Antibody variants against a DUF4242 domain protein

The surface covered by this antibody lies on a small DUF4242 domain-containing protein from Bacteroidota. It takes in the end of a strand and the loop that follows, one face of a helix, and a second loop from much later in the sequence. Leucine, isoleucine, phenylalanine and proline make much of it nonpolar, with charged side chains alongside.

Target sequence: MKKFIIERELPGAGKLTPSELKSIATKSCEVVDNLEAQYHWIQTFVTDNKLYCVHIAPDRETVLEHARQGGFPADKVSEVRSIMDPTTSA

Starting antibody variable domains: VH: QVQLVQSGAEVKKPGASVKVSCKASGYTEKHSYVNWMRQAPGQGLEWMGWILIVAAHKTYADKFQGRVTFTLDTSISTAYMELSRLRSDDTAVYYCARTDDEVSPRVLLYWGQGTLVTVSS VL: DVVMTQSPLSLPVTLGQPASISCRSSQSLVWDDGKTYLHWYLQKPGQSPQLLIYLVSKRASGVPDRFSGSGSGTDFTLKISRVEAEDVGVYYCMQSRYLPYTFGQGTKLEIK

Predicted structure:
């Protein structure tokens, strides 16, 4: 299983209300539940006009299939090769 | 192959409201935008705002804030624009247009045929 | 609001000759993604607008290659290499970098 960062333009995303975010999240959970492959939506960072999604999936092809089924185009899909944080300095 | 079919022409008196429908044929993508524009007779195009289909999130141009309302009925793939407190300078052809995220969410790709709204005393 | 200024506003052209339409924006249309959000539409008589060119220079599906777009930042040009009778109508530039989206005044292309 690999971790991916998916970038997606969504004009006006920073203005979404909590109830609107709930609606989007509910639909995203339904798409994940309907996938045949093992797929985990971890979180999505919502900025002014862009989403940064963190998913765990077997490969890039599965991320692209999730995007097709969910109607969320994946503008850029990046595989996470490593993670560092302040504890890495130790 | 997306087609947008709008409701028919309307004649209204000043002070009334009008509600224009925009029905998409076929599948409507959940994160597509429906944009609304208008064009007064012999004039250019003016953007009124959009609604994000997946969340029903609305953004209105400041000029129309307080008078315009966008709504959706996703069960029949239809978007609505309602303009209240009509005045004679609201006479225009009103258009819906939809984005396609394969192209760009900021590109107005598919357009309805337009709905003439005439406001006369 | 971003003001879009087209020139000329009226463009009589002889069939088979080239045509050129200028569009200037009051602000740069370049976004931090490196894209420039300038588009061109044609409204044929009695029809709704149709997309011709998006993101400065990309032709929409089904648009003949005699149509081309160019420009940078604030200055843009639509060119038709050889005008045909079906090209008659009003041409609009449009920006989608800033809200509200804004259109130029239109350029009416007519056959002389």
């Amino acid at each position: 299983m690999k971790k991916f960062i998916i970038e997606r333009e969504l004009p006006g995303a920073g203005k979404l209300t909590p109830s609107e975010l709930k609606s989007i999240a509910t639909k995203s959970c339904e798409v994940v539940d309907n996938l045949e492959a093992q797929y985990h939506w971890i979180q999505t960072f919502v900025t002014d006009n862009k989403l940064y999604c963190v998913h765990i999936a077997p490969d890039r092809e599965t991320v692209l299939e999730h995007a097709r089924q969910g109607g969320f185009p994946a503008d850029k899909v990046s595989e996470v090769r490593s993670i560092m944080d302040p504890t890495t300095s130790a | 192959q997306v087609q947008l079919v709008q409701s028919g022409a309307e004649v209204k008196k000043p002070g009334a409201s009008v509600k224009v429908s925009c029905k998409a044929s076929g599948y409507t993508e959940k994160h597509s935008y429906v944009n609304w524009m208008r064009q007064a007779p012999g004039q250019g195009l003016e953007w009124m705002g959009w609604i994000l289909i997946v969340a029903a999130h609305k953004t209105y141009a400041d000029k129309f804030q307080g008078r315009v309302t966008f709504t959706l009925d996703t069960s029949i793939s239809t978007a609505y624009m309602e303009l209240s407190r009509l005045r004679s300078d609201d006479t225009a052809v009103y258009y819906c247009a939809r984005t396609d995220d394969e192209v760009s969410p900021r590109v107005l790709l598919y357009w309805g045929q337009g709905t003439l709204v005439t406001v006369s005393s | 609001d971003v003001v879009m200024t087209q020139s000329p506003l009226s463009l009589p052209v002889t069939l088979g000759q080239p045509a050129s339409i200028s569009c200037r924006s009051s602000q740069s249309l370049v976004w931090d993604d490196g894209k420039t959000y300038l588009h061109w539409y044609l409204q044929k008589p009695g029809q709704s607008p149709q997309l011709l060119i998006y993101l400065v220079s990309k032709r929409a599906s089904g648009v003949p290659d005699r149509f081309s777009g160019s420009g940078s930042g604030t200055d843009f040009t639509l060119k038709i290499s050889r005008v045909e009778a079906e090209d008659v109508g009003v041409y609009y530039c449009m920006q989608s970098r800033y809200l509200p989206y804004t259109f130029g005044q239109g350029t009416k292309l007519e056959i002389k």

Residues are numbered sequentially along each chain. All structures and effects described here are computer predictions, untested by experiment.

In the starting design, heavy-chain Y33, W50, L52, P105 and R106 gathered around the target's E9 to P11 stretch. Heavy-chain V54, A55 and H57 lay along the helix, while heavy-chain H31 and D101 met the target's G71 to P73 loop. The light chain made little contact.

Trial 1 combined heavy-chain K30Y and Y33T. The lysine had grazed target K27 and G70, while the tyrosine had rested against target L10 and P11 and hydrogen-bonded to the P11 backbone. The modelled interaction got weaker, and the variant could not be placed reliably. Threonine was probably too short to replace the tyrosine, although either substitution could have been responsible.

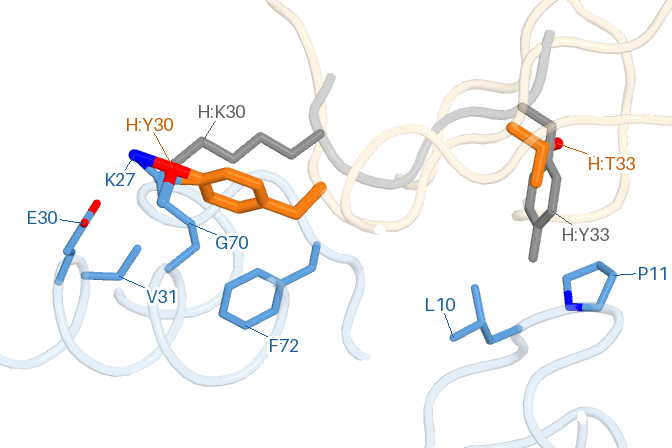
Heavy-chain K30Y and Y33T, with old side chains in gray, new ones in orange, and target residues including L10, P11, K27 and G70 in blue. Throughout, dashed lines are the polar contacts of just the one model drawn; the text follows the consensus of the predictions, so the two can differ.

Trial 2 made heavy-chain D101Y, replacing an aspartate that formed a salt bridge with target R8 and touched target P73. The result was a weaker modelled interaction, with no dependable pose. Losing the charge pair may have mattered, as may fitting a large ring beside the target loop.

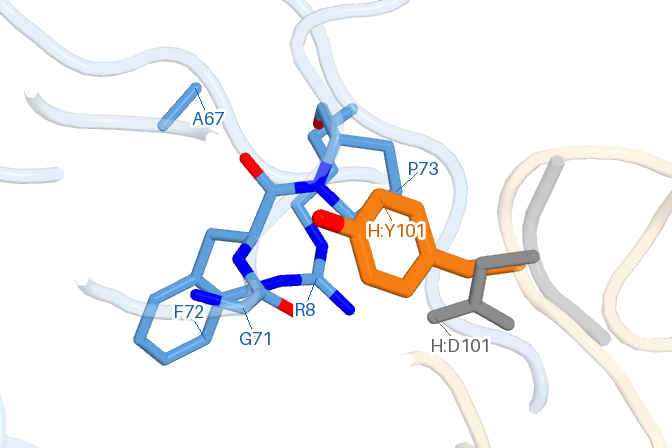
Heavy-chain D101Y, overlaid on the earlier design's pose, near target R8, F72 and P73.

In trial 3, heavy-chain L52E and R106I came together. The leucine had contacted target L10, and the arginine had paired with target E9 while lying against P11. The modelled interaction weakened, leaving the new contacts uncertain. A charge beside a nonpolar leucine and the loss of a salt bridge were both plausible costs.

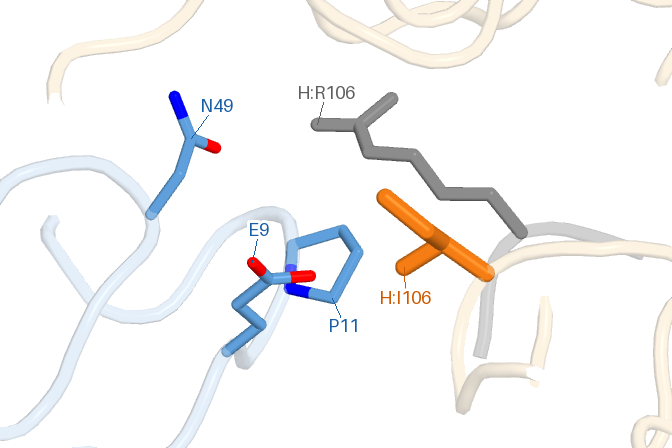
Heavy-chain R106I beside target E9, P11 and N49.

Trial 4 changed that same arginine, the partner of target E9 and P11, through heavy-chain R106Y alone. This weakened the modelled interaction, and the starting design remained the best so far. No trustworthy pose emerged, but a neutral tyrosine cannot form a salt bridge, which was probably a real loss in this setting.

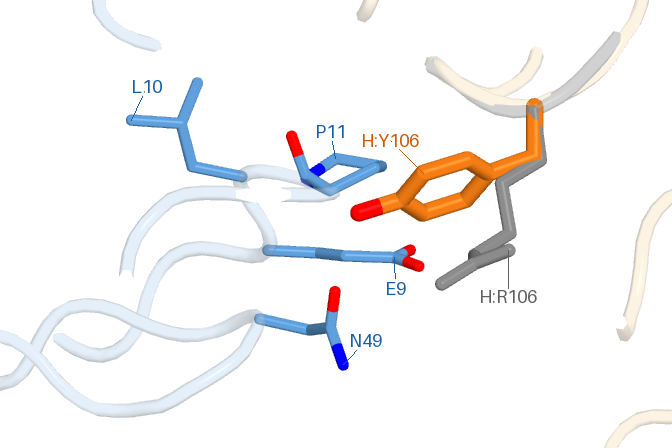
Heavy-chain R106Y, overlaid on the earlier design's pose, with target E9, L10, P11 and N49.

Trial 5 paired heavy-chain E29S with H31F. The glutamate had no consistent target contact, whereas the histidine hydrogen-bonded to the backbone of target G71 and touched F72 and P73. The modelled interaction got stronger, and both substitutions were carried forward. The serine also lacked a steady partner, but the phenylalanine settled against target I24 and F72. A nonpolar ring likely suited those neighbours well enough to offset the lost hydrogen bond, though its effect was not separated from the serine's.

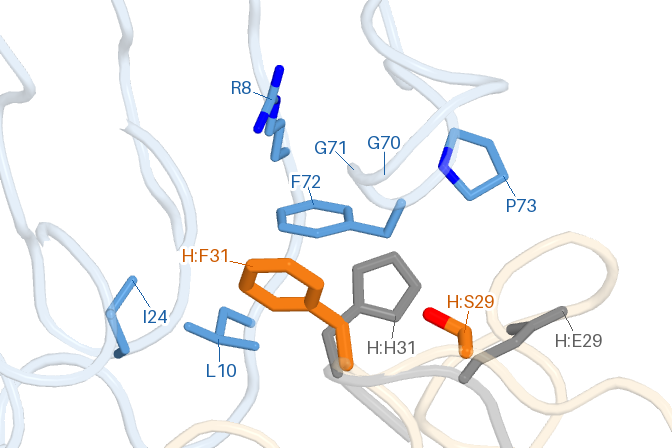
Heavy-chain H31F and E29S with target I24, G71, F72 and P73.

Trial 6 introduced heavy-chain E102I and R106M. The glutamate had only brushed target P73, and the arginine still engaged target E9 and P11. Compared with the best design so far, the modelled interaction was much weaker. Isoleucine remained at the fringe of P73, while methionine kept the P11 contact without the bond to E9. That missing salt bridge was the most visible candidate for the decline.

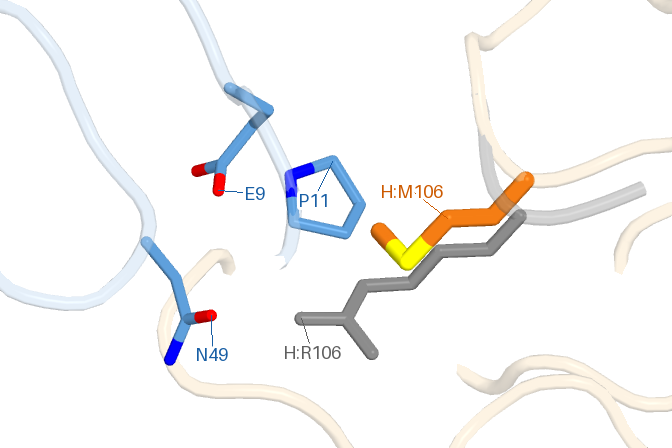
Heavy-chain R106M near target E9, P11 and N49.

Trial 7 replaced the same two residues, with the same contacts, using heavy-chain E102D and R106G. The modelled interaction weakened sharply, and the antibody's position was unresolved. Glycine leaves no side chain for target E9 or P11 and may also have loosened the binding loop.

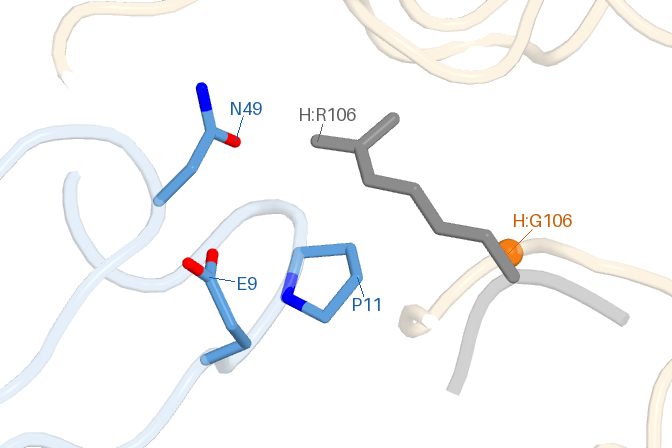
Heavy-chain R106G with target E9, P11 and N49.

Heavy-chain L52V and P105W made up trial 8. The leucine had leaned on target L10, and the proline on target E9 and P11. A much weaker modelled interaction followed, without a reliable structure. Valine may have fallen short of its partner, or tryptophan may have crowded a space that fitted proline.

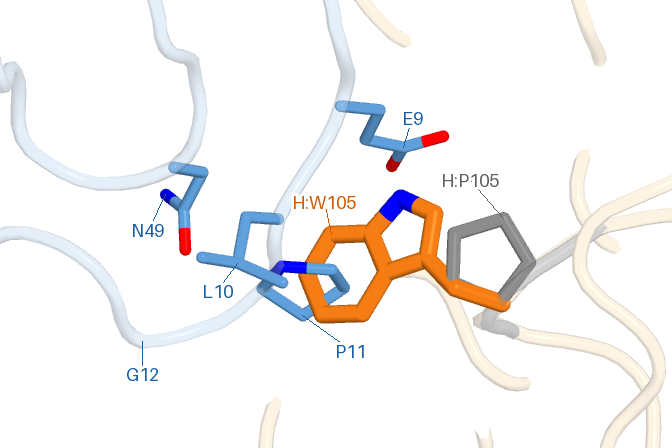
Heavy-chain P105W, overlaid on the earlier design's pose, beside target E9 through G12 and N49.

Trial 9 exchanged only that proline, the neighbour of target E9 and P11, with heavy-chain P105M. The modelled interaction became weaker. Methionine reached target L10, P11 and P73 but left E9, so the contacts alone offered no clear explanation. Proline's rigid ring may have helped hold the antibody loop in shape.

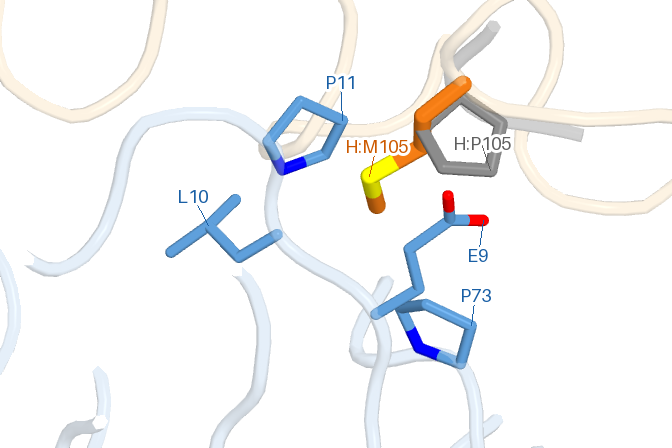
Heavy-chain P105M among target E9, L10, P11 and P73.

In trial 10, heavy-chain W50M replaced a tryptophan lying against target P11. This single substitution made the modelled interaction far weaker, and no pose could be trusted. Proline rings sit well on broad aromatic faces, and flexible methionine was probably a poor stand-in.

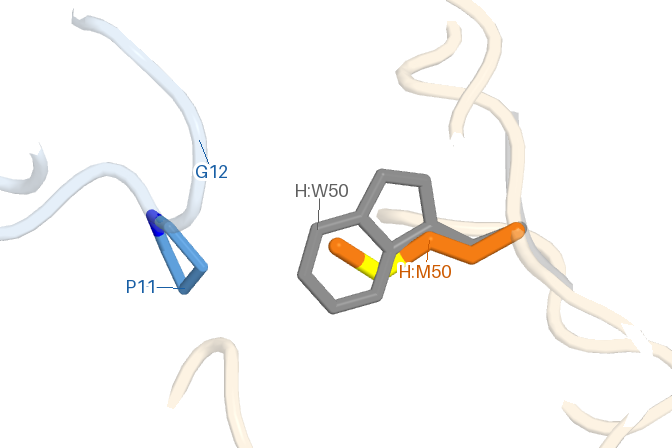
Heavy-chain W50M next to target P11 and G12.

Trial 11 made heavy-chain D101P. In the best design so far, the aspartate touched target P73 but no longer showed its salt bridge to target R8. The modelled interaction became much stronger, and the proline was kept. It still contacted P73, and the other changes appeared elsewhere: heavy-chain S29 met target G71, heavy-chain K30 and F31 met target K27, and heavy-chain V54 lost its backbone hydrogen bond to that lysine. Compact proline, unlike the earlier tyrosine, may have removed an unpaired charge while setting the loop in a shape that seated the antibody better.

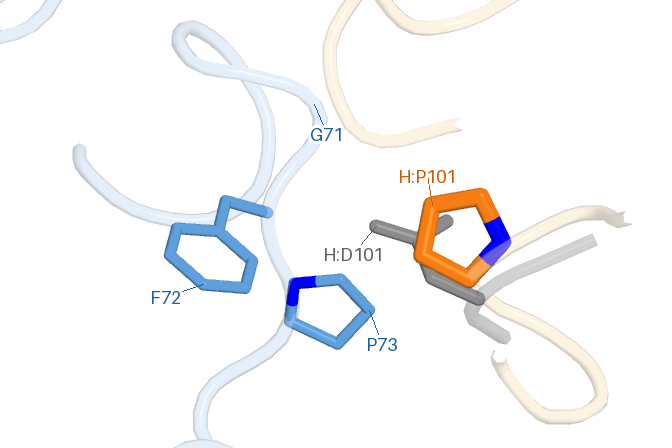
Heavy-chain D101P beside target G71, F72 and P73.

Trial 12 combined heavy-chain K30D and R106Y. The lysine had lain against target K27, and the arginine had held its salt bridge to target E9 and its contact with P11. The modelled interaction strengthened, making this the best design so far. The new aspartate formed a salt bridge with K27, and the tyrosine rested on E9 and P11. Light-chain K35 also paired with target E9, and heavy-chain W50 reached target G12.

On its own in the starting design, R106Y had weakened the modelled interaction. Here, turning like charges into an attractive pair at target K27 may have outweighed that cost, or the light chain may have compensated at E9. The trial did not show that tyrosine itself helped.

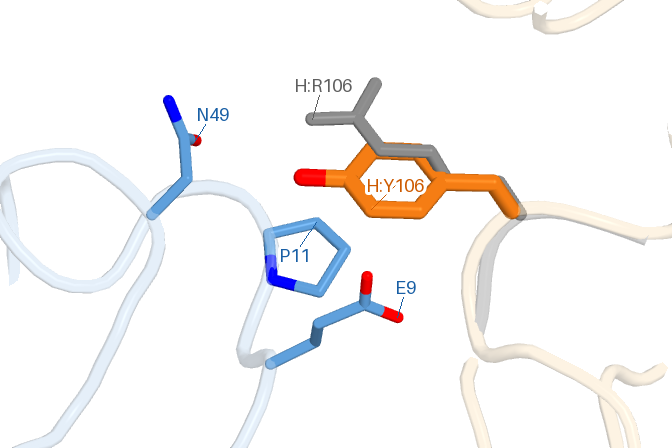
Heavy-chain R106Y with target E9, P11 and N49.

Trial 13 brought in heavy-chain S29L and V54W. By then the serine touched target G71 and hydrogen-bonded to its backbone, and the valine sat against target I24 and K27. The modelled interaction got much weaker. Leucine found no stable contact, and tryptophan retained only K27. Heavy-chain D30 lost its salt bridge, and heavy-chain F31 and W50 lost their contacts with target K27 and G12, respectively. Extra bulk at one or both positions probably shifted the fit.

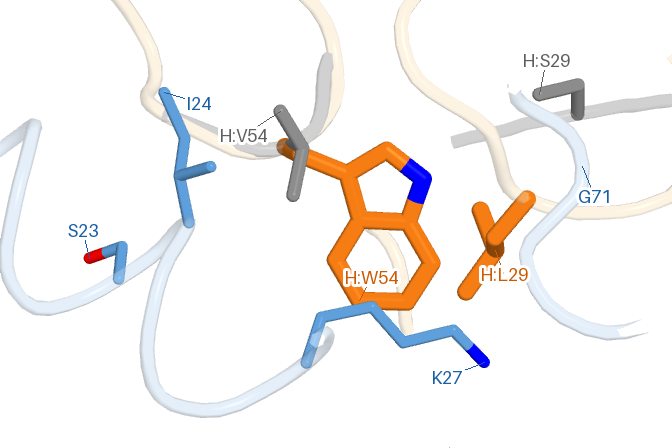
Heavy-chain V54W and S29L near target S23, I24, K27 and G71.

Trial 14 made light-chain W31D, replacing a tryptophan that contacted target N49. The modelled interaction was essentially unchanged, and the substitution was not kept. Aspartate had no persistent partner, suggesting that the original contact contributed little.

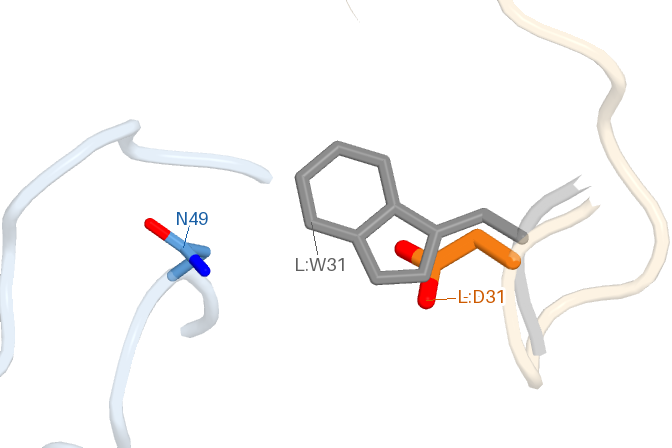
Light-chain W31D beside target N49.

In trial 15, heavy-chain E102G removed a side chain that had come to rest against target P73. The modelled interaction held about level, so the glutamate stayed. Glycine only skimmed P73, which implied that this side chain was largely dispensable. It also pointed toward the arginine substitutions as the likelier cause in trials 6 and 7, though the background differed.

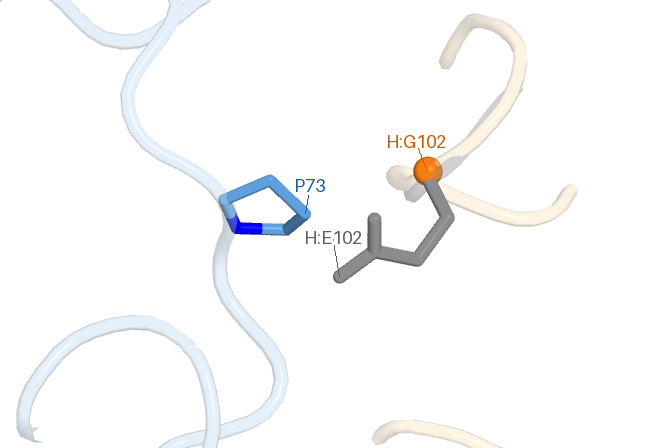
Heavy-chain E102G near target P73.

Trial 16 joined heavy-chain F31E with E102K. The phenylalanine had contacted target I24, K27 and F72, and the glutamate target P73. The modelled interaction came out far weaker, with no credible placement. Putting a carboxylate against nonpolar I24 and F72 was a likely penalty, although the charge reversal at heavy-chain position 102 could have contributed.

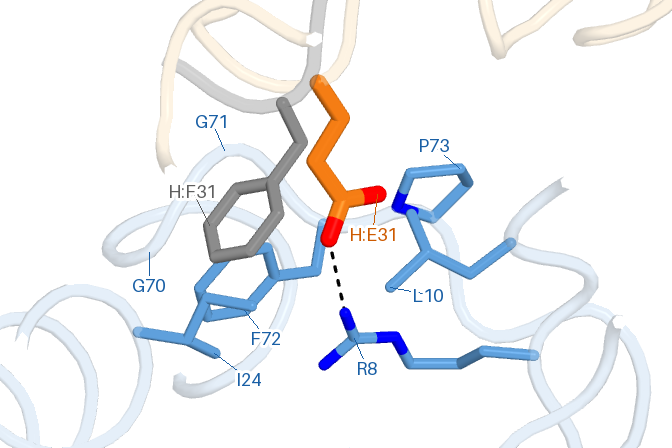
Heavy-chain F31E among target L10, I24, F72 and P73.

The best design overall came from trial 12 and carried heavy-chain E29S, K30D, H31F, D101P and R106Y. Its interface was confidently predicted, and its modelled interaction was much stronger than the starting design's.

Final sequence: VH: QVQLVQSGAEVKKPGASVKVSCKASGYTSDFSYVNWMRQAPGQGLEWMGWILIVAAHKTYADKFQGRVTFTLDTSISTAYMELSRLRSDDTAVYYCARTDPEVSPYVLLYWGQGTLVTVSS VL: DVVMTQSPLSLPVTLGQPASISCRSSQSLVWDDGKTYLHWYLQKPGQSPQLLIYLVSKRASGVPDRFSGSGSGTDFTLKISRVEAEDVGVYYCMQSRYLPYTFGQGTKLEIK

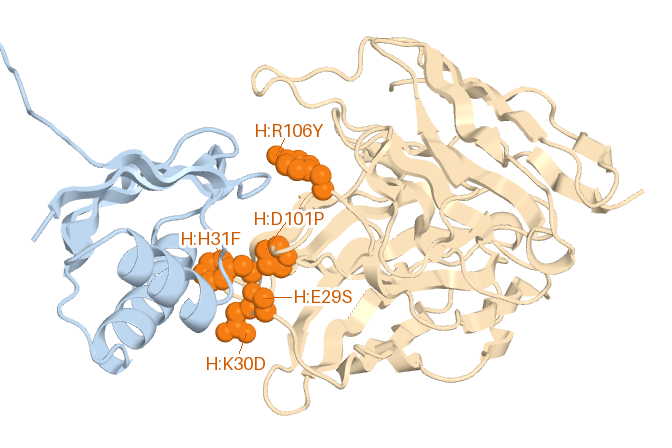
The whole final complex, with the target in pale blue, the antibody in pale orange, and side chains that differ from the start as orange spheres.

Against this target, the predictions favor aromatic and nonpolar cover for target L10 and P11, supplied by heavy-chain Y33, W50, L52 and P105. Single substitutions support the tryptophan and proline, while the other two were changed only in pairs. Beside target P73, the clearest preference is for compact, rigid proline at heavy-chain position 101. Paired substitutions also point to a nonpolar ring at heavy-chain 31 for target I24 and F72, an acid at heavy-chain 30 for target K27, and small side chains at heavy-chain 29 and 54. Target E9 appears to want a positive partner, which either chain can supply.

Light-chain 31 and heavy-chain 102 look more forgiving, since each tolerated a smaller residue. The predictions argue against putting charges on the nonpolar patches, adding bulk where small residues already fit, removing the aromatic rings around target P11, and leaving target E9 without a countercharge.